Side-chain replacements in a minibinder against ribosomal protein uS7

The target was uS7 from Mycoplasmopsis pulmonis, a protein of the small ribosomal subunit.

Target sequence: MSRKHKAPIRTVLADPVFNMVVVTKLVNTIMLDGKKSIAQNIVYSAFDIIKEKTGREPYEVFQEALNNITPLLEIRTRRIGGSNYQVPTEVSKRRQQTLSLRWLTNYARLRNEKTMDLRLANEIIDASNKTGGAIKKREDTHKMAEANRAFAHFRW

Starting minibinder, 68 residues: QRYFSNVSPEEKDEVLQALIKAYIRYRAEGYSPEEARDRTLEELKRSSPPKYTEAMILFLDEIKRVLQ

Backbone model:
């Protein structure tokens, strides 16, 4: 349900089913070529699959998945003294949510299930249990950051 | 080893990043820290000049210590 505001002040509205902005952001992350209705169907069908498979409220499983995927550190290339270095950098709160939704979507797409709603559902369930491709991406990102932090004291 | 002392910081960083990535991959495949270090060294040694071997060993020992 769209919000009927006389003067809307937000760029992203809460979704009409769960009344949660993050669900709309997931729809927007999945959307291809401006086809919002298709992305909405995928997300809500995935949530139905999550309910069927786990017996749990889908938005709770989804929130757990996002919390588990959320990166705190990443590597950014910095130019120092004319040379490029990989520098560990804290991830802002806004970027944390963007990356978690992006990784969830990207790794769902890489799965082998026949339909996107099943791919998304299974990736969310796996991430809520701290496994799956998005979780592995988070772990690798943090390990890269940790290793590069250790080498910050070595002069090149 | 006339070229070792002239390796740019950028080239050293490229070697370091390759070592970290390979070590993480071998650990994720189930190898112990010692096995992951050895496999990483052998993999990158084949594609690197022999003069980098000592530096790679030193880097890998630290990578293993930090990541486990």
């Amino acid at each position: 349900m769209s919000r009927k505001h006389k003067a809307p002040i937000r760029t992203v509205l809460a979704d009409p089913v769960f009344n949660m902005v993050v669900v709309t952001k997931l729809v927007n992350t999945i959307m291809l070529d401006g086809k919002k209705s298709i992305a909405q169907n995928i997300v809500y069908s995935a949530f139905d699959i999550i309910k069927e498979k786990t017996g749990r409220e889908p938005y709770e499983v989804f929130q757990e998945a996002l919390n588990n995927i959320t990166p705190l550190l990443e590597i950014r290339t910095r130019r120092i003294g004319g040379s490029n270095y990989q520098v560990p950098t804290e991830v802002s709160k806004r970027r944390q949510q963007t990356l978690s939704l992006r990784w969830l979507t990207n790794y769902a797409r890489l799965r082998n299930e026949k339909t996107m709603d099943l791919r998304l559902a299974n990736e969310i369930i796996d991430a809520s249990n701290k496994t799956g491709g998005a979780i592995k991406k988070r772990e690798d990102t943090h390990k890269m950051a940790e290793a590069n932090r250790a080498f910050a004291h070595f002069r090149w | 080893q006339r070229y070792f002392s002239n390796v740019s910081p950028e080239e050293k960083d490229e070697v370091l990043q390759a070592l970290i990535k390979a070590y993480i991959r071998y650990r994720a495949e189930g190898y112990s820290p010692e096995e992951a270090r050895d496999r990483t060294l052998e993999e990158l040694k084949r594609s690197s000049p022999p003069k980098y071997t000592e530096a790679m060993i030193l880097f890998l020992d630290e990578i293993k210590r930090v990541l486990q």

The site on the target comprised a helical stretch from Lys136 to Phe151, the tail from Phe154 to Trp156, and a strand region including Ile75 and Ser83 to Gln86, next to the loop residue Gly82. The binder faced it mainly with helices 1 and 3.

All structures and binding outcomes described here were computed, not measured. Each step made one or more replacements in the baseline, meaning the best binder design up to that point.

Step 1. Phe59 to Met, in helix 3, made predicted binding stronger and became the baseline. Both side chains lay against target Phe151 and Trp156, so the contacts alone did not explain the gain. Flexible methionine may have fitted these rings more comfortably than another rigid ring did.

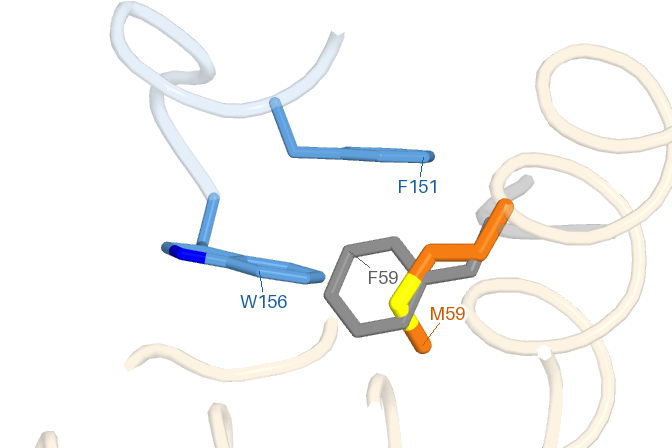
Phe59 to Met beside target Phe151 and Trp156, with the old side chain in gray, the new one in orange and target residues in blue. In every panel, a dashed line is a polar contact in that particular model; the text goes by what most predictions agree on, which may be fewer bonds.

Step 2. With Glu10 to Asn in helix 1, predicted binding was far weaker, and the replacement was dropped. Glu10 had only grazed target Gly82 and Asn84, yet the variant could not be placed reliably on the target. Such slight contacts did not account for the loss, though the negative charge may have mattered.

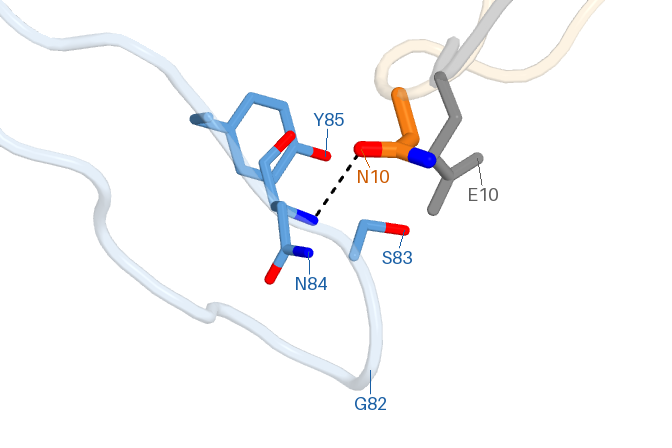
Glu10 to Asn near target Gly82, Ser83, Asn84 and Tyr85.

Step 3. Arg2 to Glu, Ala28 to Trp and Ile63 to Val together gave much weaker predicted binding, leaving the baseline unchanged. Arg2, in the opening loop, had hydrogen-bonded to the backbone of target Trp156. Ala28 in helix 1 had just reached target Lys136, and Ile63 in helix 3 had rested on target Phe151. No dependable complex emerged, and the effects of reversed charge, added bulk and a shortened side chain could not be separated.

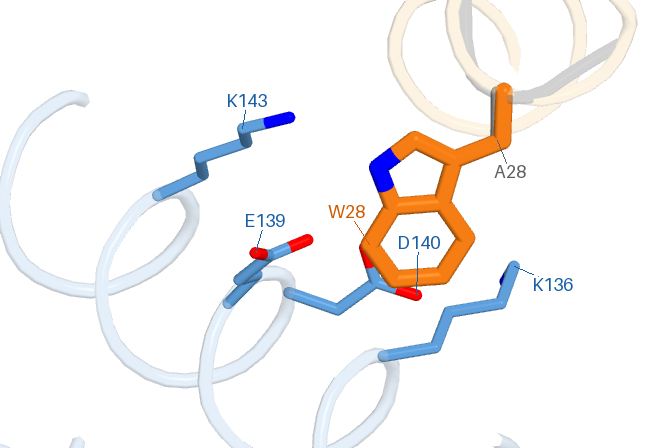
Ala28 to Trp, superimposed on the earlier design's pose, near target Lys136, Glu139, Asp140 and Lys143.

Step 4. Predicted binding became stronger with Ala28 to Asn, which was carried forward. Where alanine had hardly met target Lys136, asparagine lay against it and hydrogen-bonded to both Lys136 and Asp140. An amide can accept a hydrogen bond from lysine and donate one to aspartate, which probably suited this patch of mixed charge.

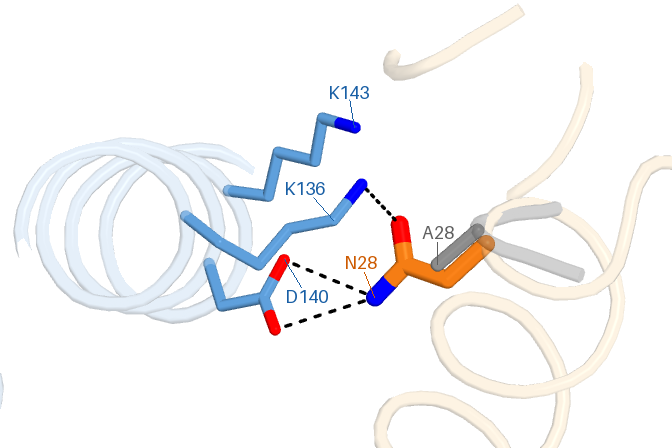
Ala28 to Asn with target Lys136, Asp140 and Lys143.

Step 5. Ile20 to Phe, in helix 1, weakened predicted binding greatly and was not kept. Isoleucine had nestled against Met144 and Ala147 on the target helix, whereas the variant had no well-defined placement. The side chain was still hydrophobic, so the ring's size or shape was the likely problem.

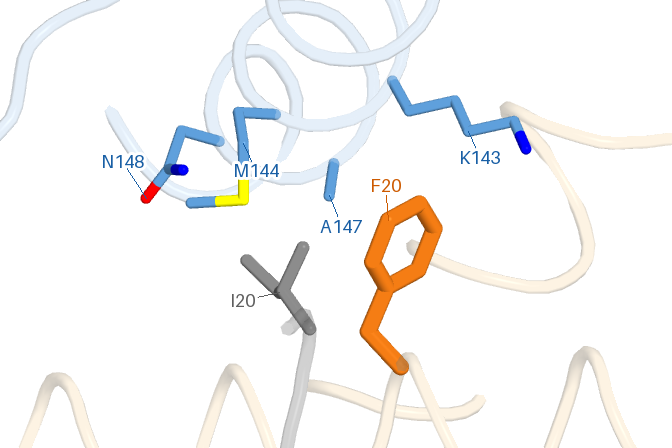
Ile20 to Phe beside target Lys143, Met144, Ala147 and Asn148.

Step 6. Combining Asp13 to Thr, Leu16 to Tyr and Val66 to Met left predicted binding far weaker, so the baseline stood. In helix 1, Asp13 had skimmed target Asn84 to Gln86, and Leu16 had pressed on target Phe151. Val66 in helix 3 had met target Glu146 and Ala150. The new complex was too uncertain to read, although crowding at binder position 16 or 66 was plausible.

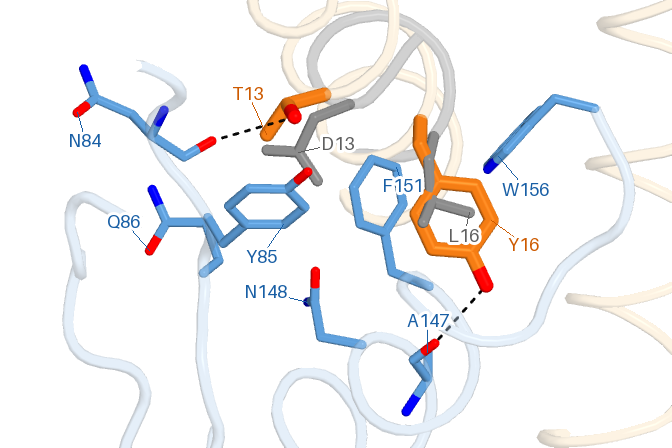
Leu16 to Tyr and Asp13 to Thr, with target residues including Tyr85, Gln86, Phe151 and Trp156.

Step 7. Ile20 to Lys with Glu62 to Leu produced much weaker predicted binding, and both were discarded. Ile20 had covered target Met144 and Ala147, while Glu62 in helix 3 had leaned on target Phe151. The variant found no convincing position. Putting a charge on the nonpolar patch under residue 20 could have been costly, but neither replacement was tested alone.

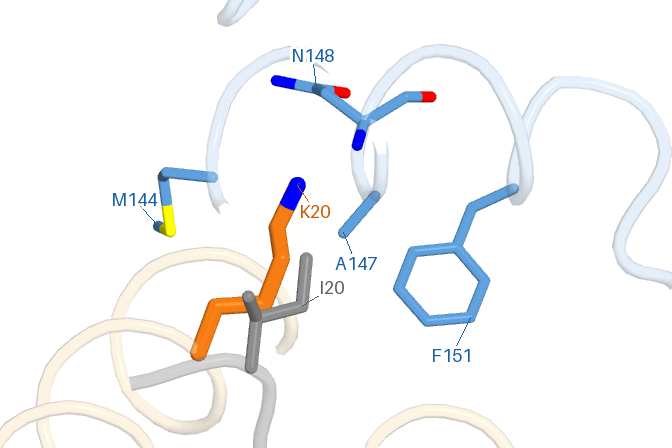
Ile20 to Lys near target Met144, Ala147, Asn148 and Phe151.

Step 8. For Leu16 to Trp, predicted binding was far weaker, and leucine stayed. Tryptophan kept the contact with target Phe151, reached Phe154 and hydrogen-bonded to the backbone of Ala147. Binder Asp13 also came against Phe151, but Met59, Glu62 and Ile63 all lost it. The large ring apparently made its own contacts at the expense of those from helix 3.

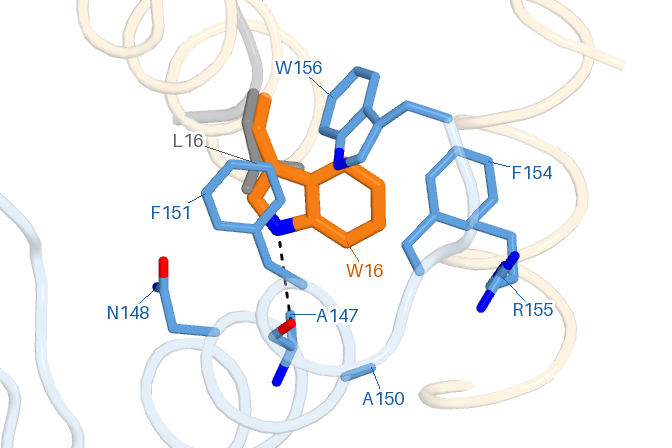
Leu16 to Trp among target residues including Ala147, Phe151 and Phe154.

Step 9. Leu67 to Arg, at the end of helix 3, made predicted binding much weaker and was set aside. Leucine had lain across target Lys143, Glu146 and Ala147, and with arginine no reliable arrangement was found. Arginine could in principle pair with Glu146, but lost nonpolar packing or repulsion from Lys143 may have counted for more.

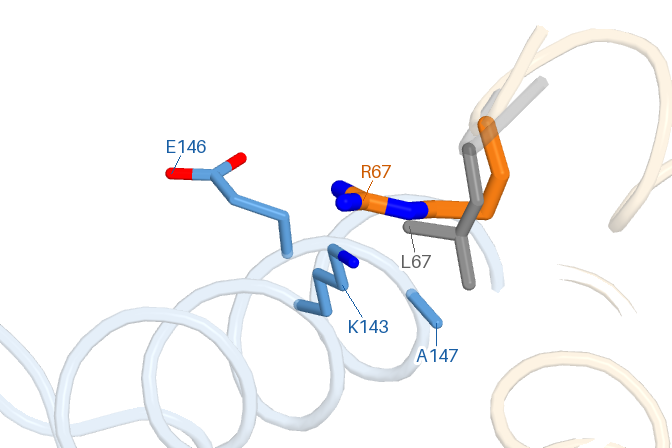
Leu67 to Arg beside target Lys143, Glu146 and Ala147.

Step 10. Glu10 to Asp and Lys12 to Gln, both in helix 1, gave stronger predicted binding and entered the baseline. Glu10 had by then been touching and hydrogen-bonding to target Ser83, whereas the shorter aspartate kept the charge and bonded to the backbone of Asn84. Gln12 gave up lysine's contact with target Trp156, which binder Phe4 also lost, while binder Asp13 gained a hydrogen bond to target Gln86. Better polar pairing along the strand may have explained the gain, but the credit belonged to the pair.

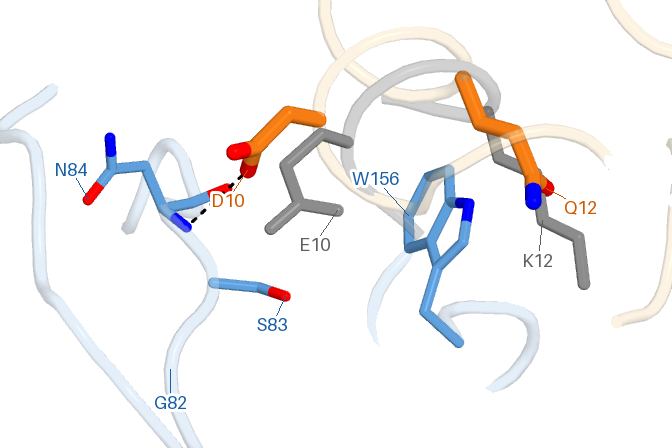
Glu10 to Asp and Lys12 to Gln with target Gly82, Ser83, Asn84 and Trp156.

Step 11. Phe4 to Pro, Asp13 to Gln and Leu44 to Glu strengthened predicted binding, and all were retained. In the opening loop, Pro4 settled on target Trp156, where Phe4 had lacked a lasting contact. Binder Tyr3 and Val7 joined it, and Gln12 hydrogen-bonded to the Trp156 backbone. Gln13 traded the bond to target Gln86 for packing on Tyr85, while position 44 in helix 2 made no stable contact in either form. Proline may have shaped the loop around the tryptophan, though no variant isolated its effect.

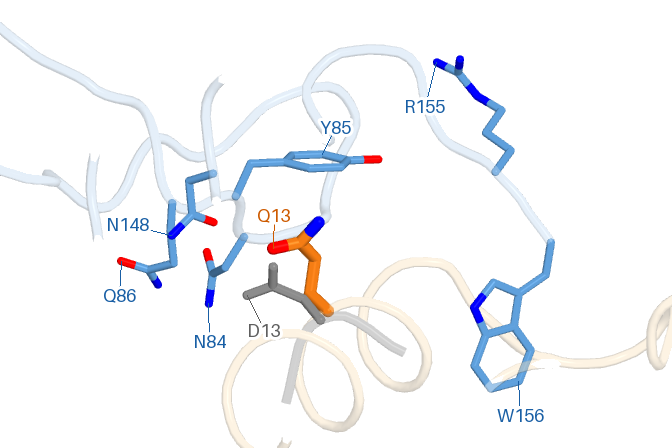
Asp13 to Gln near target residues including Asn84, Tyr85 and Gln86.

Step 12. Predicted binding was far weaker after Leu16 to Phe, Tyr52 to His and Leu67 to Lys, and none was adopted. Leu16 had contacted target Phe151, Tyr52 in helix 3 had met target Trp156, and Leu67 had touched target Lys143 and Ala147. The variant's placement was unresolved. The ring at 16 and the positive charge at 67 echoed steps 8 and 9, but any of the replacements could have contributed.

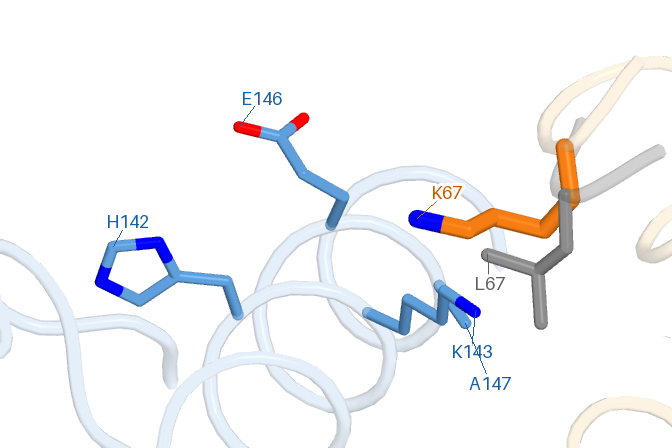
Leu67 to Lys beside target His142, Lys143, Glu146 and Ala147.

Step 13. Ile24 to Val, in helix 1, led to weaker predicted binding, so isoleucine remained. Valine still touched target Asp140 and Lys143 but no longer reached Met144, and binder Asn28 lost its hydrogen bond to target Lys136. Isoleucine's extra carbon seemed to fill useful space and perhaps steadied the neighbouring polar contact.

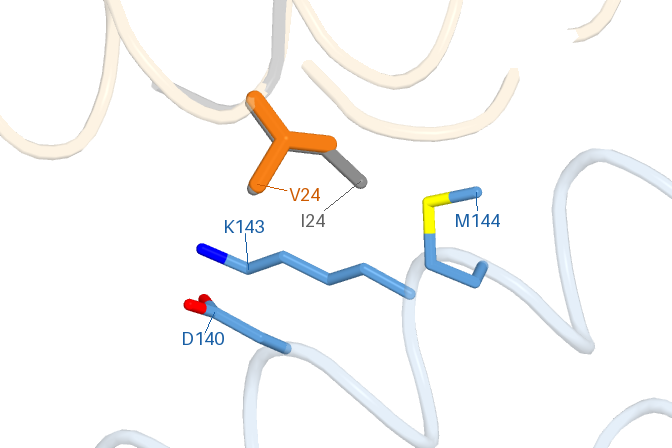
Ile24 to Val with target Asp140, Lys143 and Met144.

Step 14. Leu16 to Tyr, this time alone, made predicted binding much weaker and was rejected. Like tryptophan, tyrosine stayed on target Phe151 and hydrogen-bonded to the backbone of Ala147. Binder Gln13 gained contact with Phe151 while Glu62 and Ile63 lost it, again suggesting that a ring here disturbed the packing of helix 3.

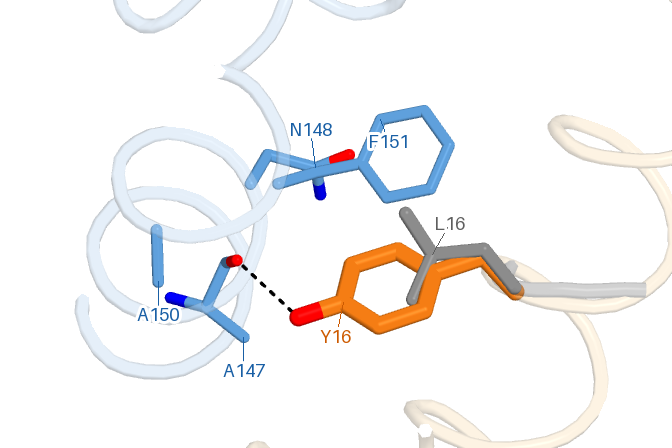
Leu16 to Tyr beside target Ala147, Asn148, Ala150 and Phe151.

Step 15. Asn28 to Asp with Ala55 to Leu weakened predicted binding, and the baseline was kept. Aspartate formed a salt bridge with target Lys136, but it sat near the like charge of Asp140, to which asparagine had hydrogen-bonded. In helix 3, Leu55 lost alanine's contact with target Trp156. Binder Val7, Gln12 and Val15 also lost interactions with that residue, although Gln13 gained a hydrogen bond to the backbone of target Gln86. Charge repulsion, disruption around the tryptophan or both could have been responsible.

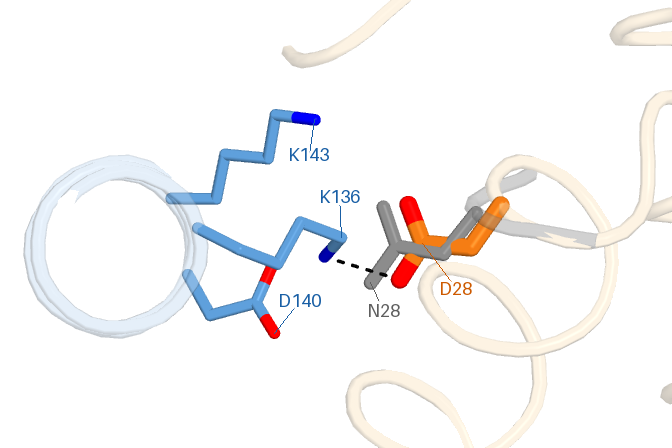
Asn28 to Asp with target Lys136, Asp140 and Lys143.

Step 16. With Lys21 to His in helix 1 and Ile63 to Met in helix 3, predicted binding was far weaker, and neither was kept. Residue 21 still touched target Met144, and residue 63 still touched target Phe151. However, binder Gln12 lost its bond to the backbone of target Trp156, and Ile24 lost contact with target Asp140. These modest shifts did not readily explain so large a decline.

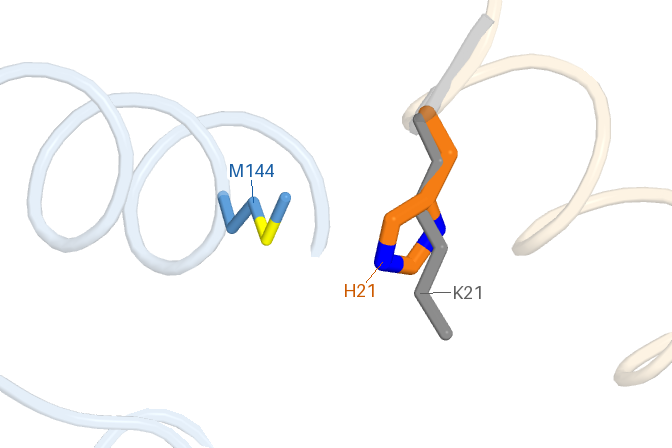
Lys21 to His beside target Met144.

The best design overall was the baseline from step 11, with a confidently modelled interface and far stronger predicted binding than the start. It carried Phe4 to Pro, Glu10 to Asp, Lys12 to Gln, Asp13 to Gln, Ala28 to Asn, Leu44 to Glu and Phe59 to Met.

Final sequence: QRYPSNVSPDEQQEVLQALIKAYIRYRNEGYSPEEARDRTLEEEKRSSPPKYTEAMILMLDEIKRVLQ

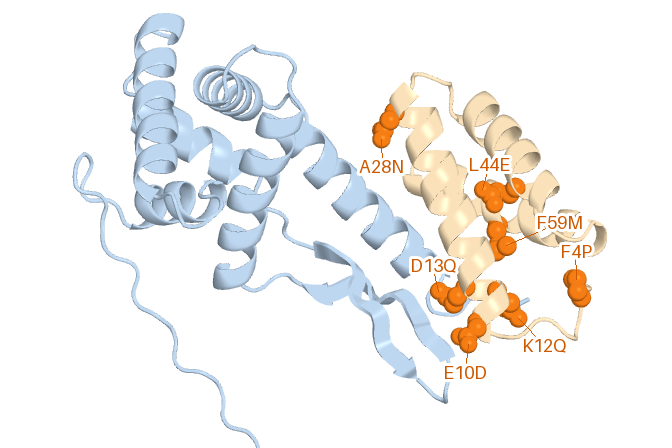
The final complex, with the target in pale blue, the binder in pale orange and side chains that differ from the start as orange spheres.

The predictions favored a binder that surrounded target Phe151 and Trp156. Binder Leu16, Met59, Glu62 and Ile63 shared Phe151, with leucine preferred at 16 and methionine at 59. Tyr3, Pro4, Val7, Gln12, Val15, Tyr52, Ala55 and Met59 gathered around Trp156. Along the target helix, the favored side chains were branched and aliphatic: Ile20, Ile24 and Leu67.

At the edges, the predictions favored a neutral amide at binder position 28, bridging target Lys136 and Asp140, and apparently an acidic residue at 10 beside the strand. Binder Gln13 also lay on that strand, as did Gln17, which hydrogen-bonded to target Asn148 but was never varied.

The replacements to avoid, judged by predicted binding when made alone, were tryptophan or tyrosine at 16, phenylalanine at 20, valine at 24, arginine at 67 and asparagine at 10. The evidence against lysine at 20 or 67, aspartate at 28, leucine at 55 and changes at 63 came only from combinations and was less certain. At position 16 in particular, the predictions favored preserving the shared packing around target Phe151 over adding a hydrogen bond.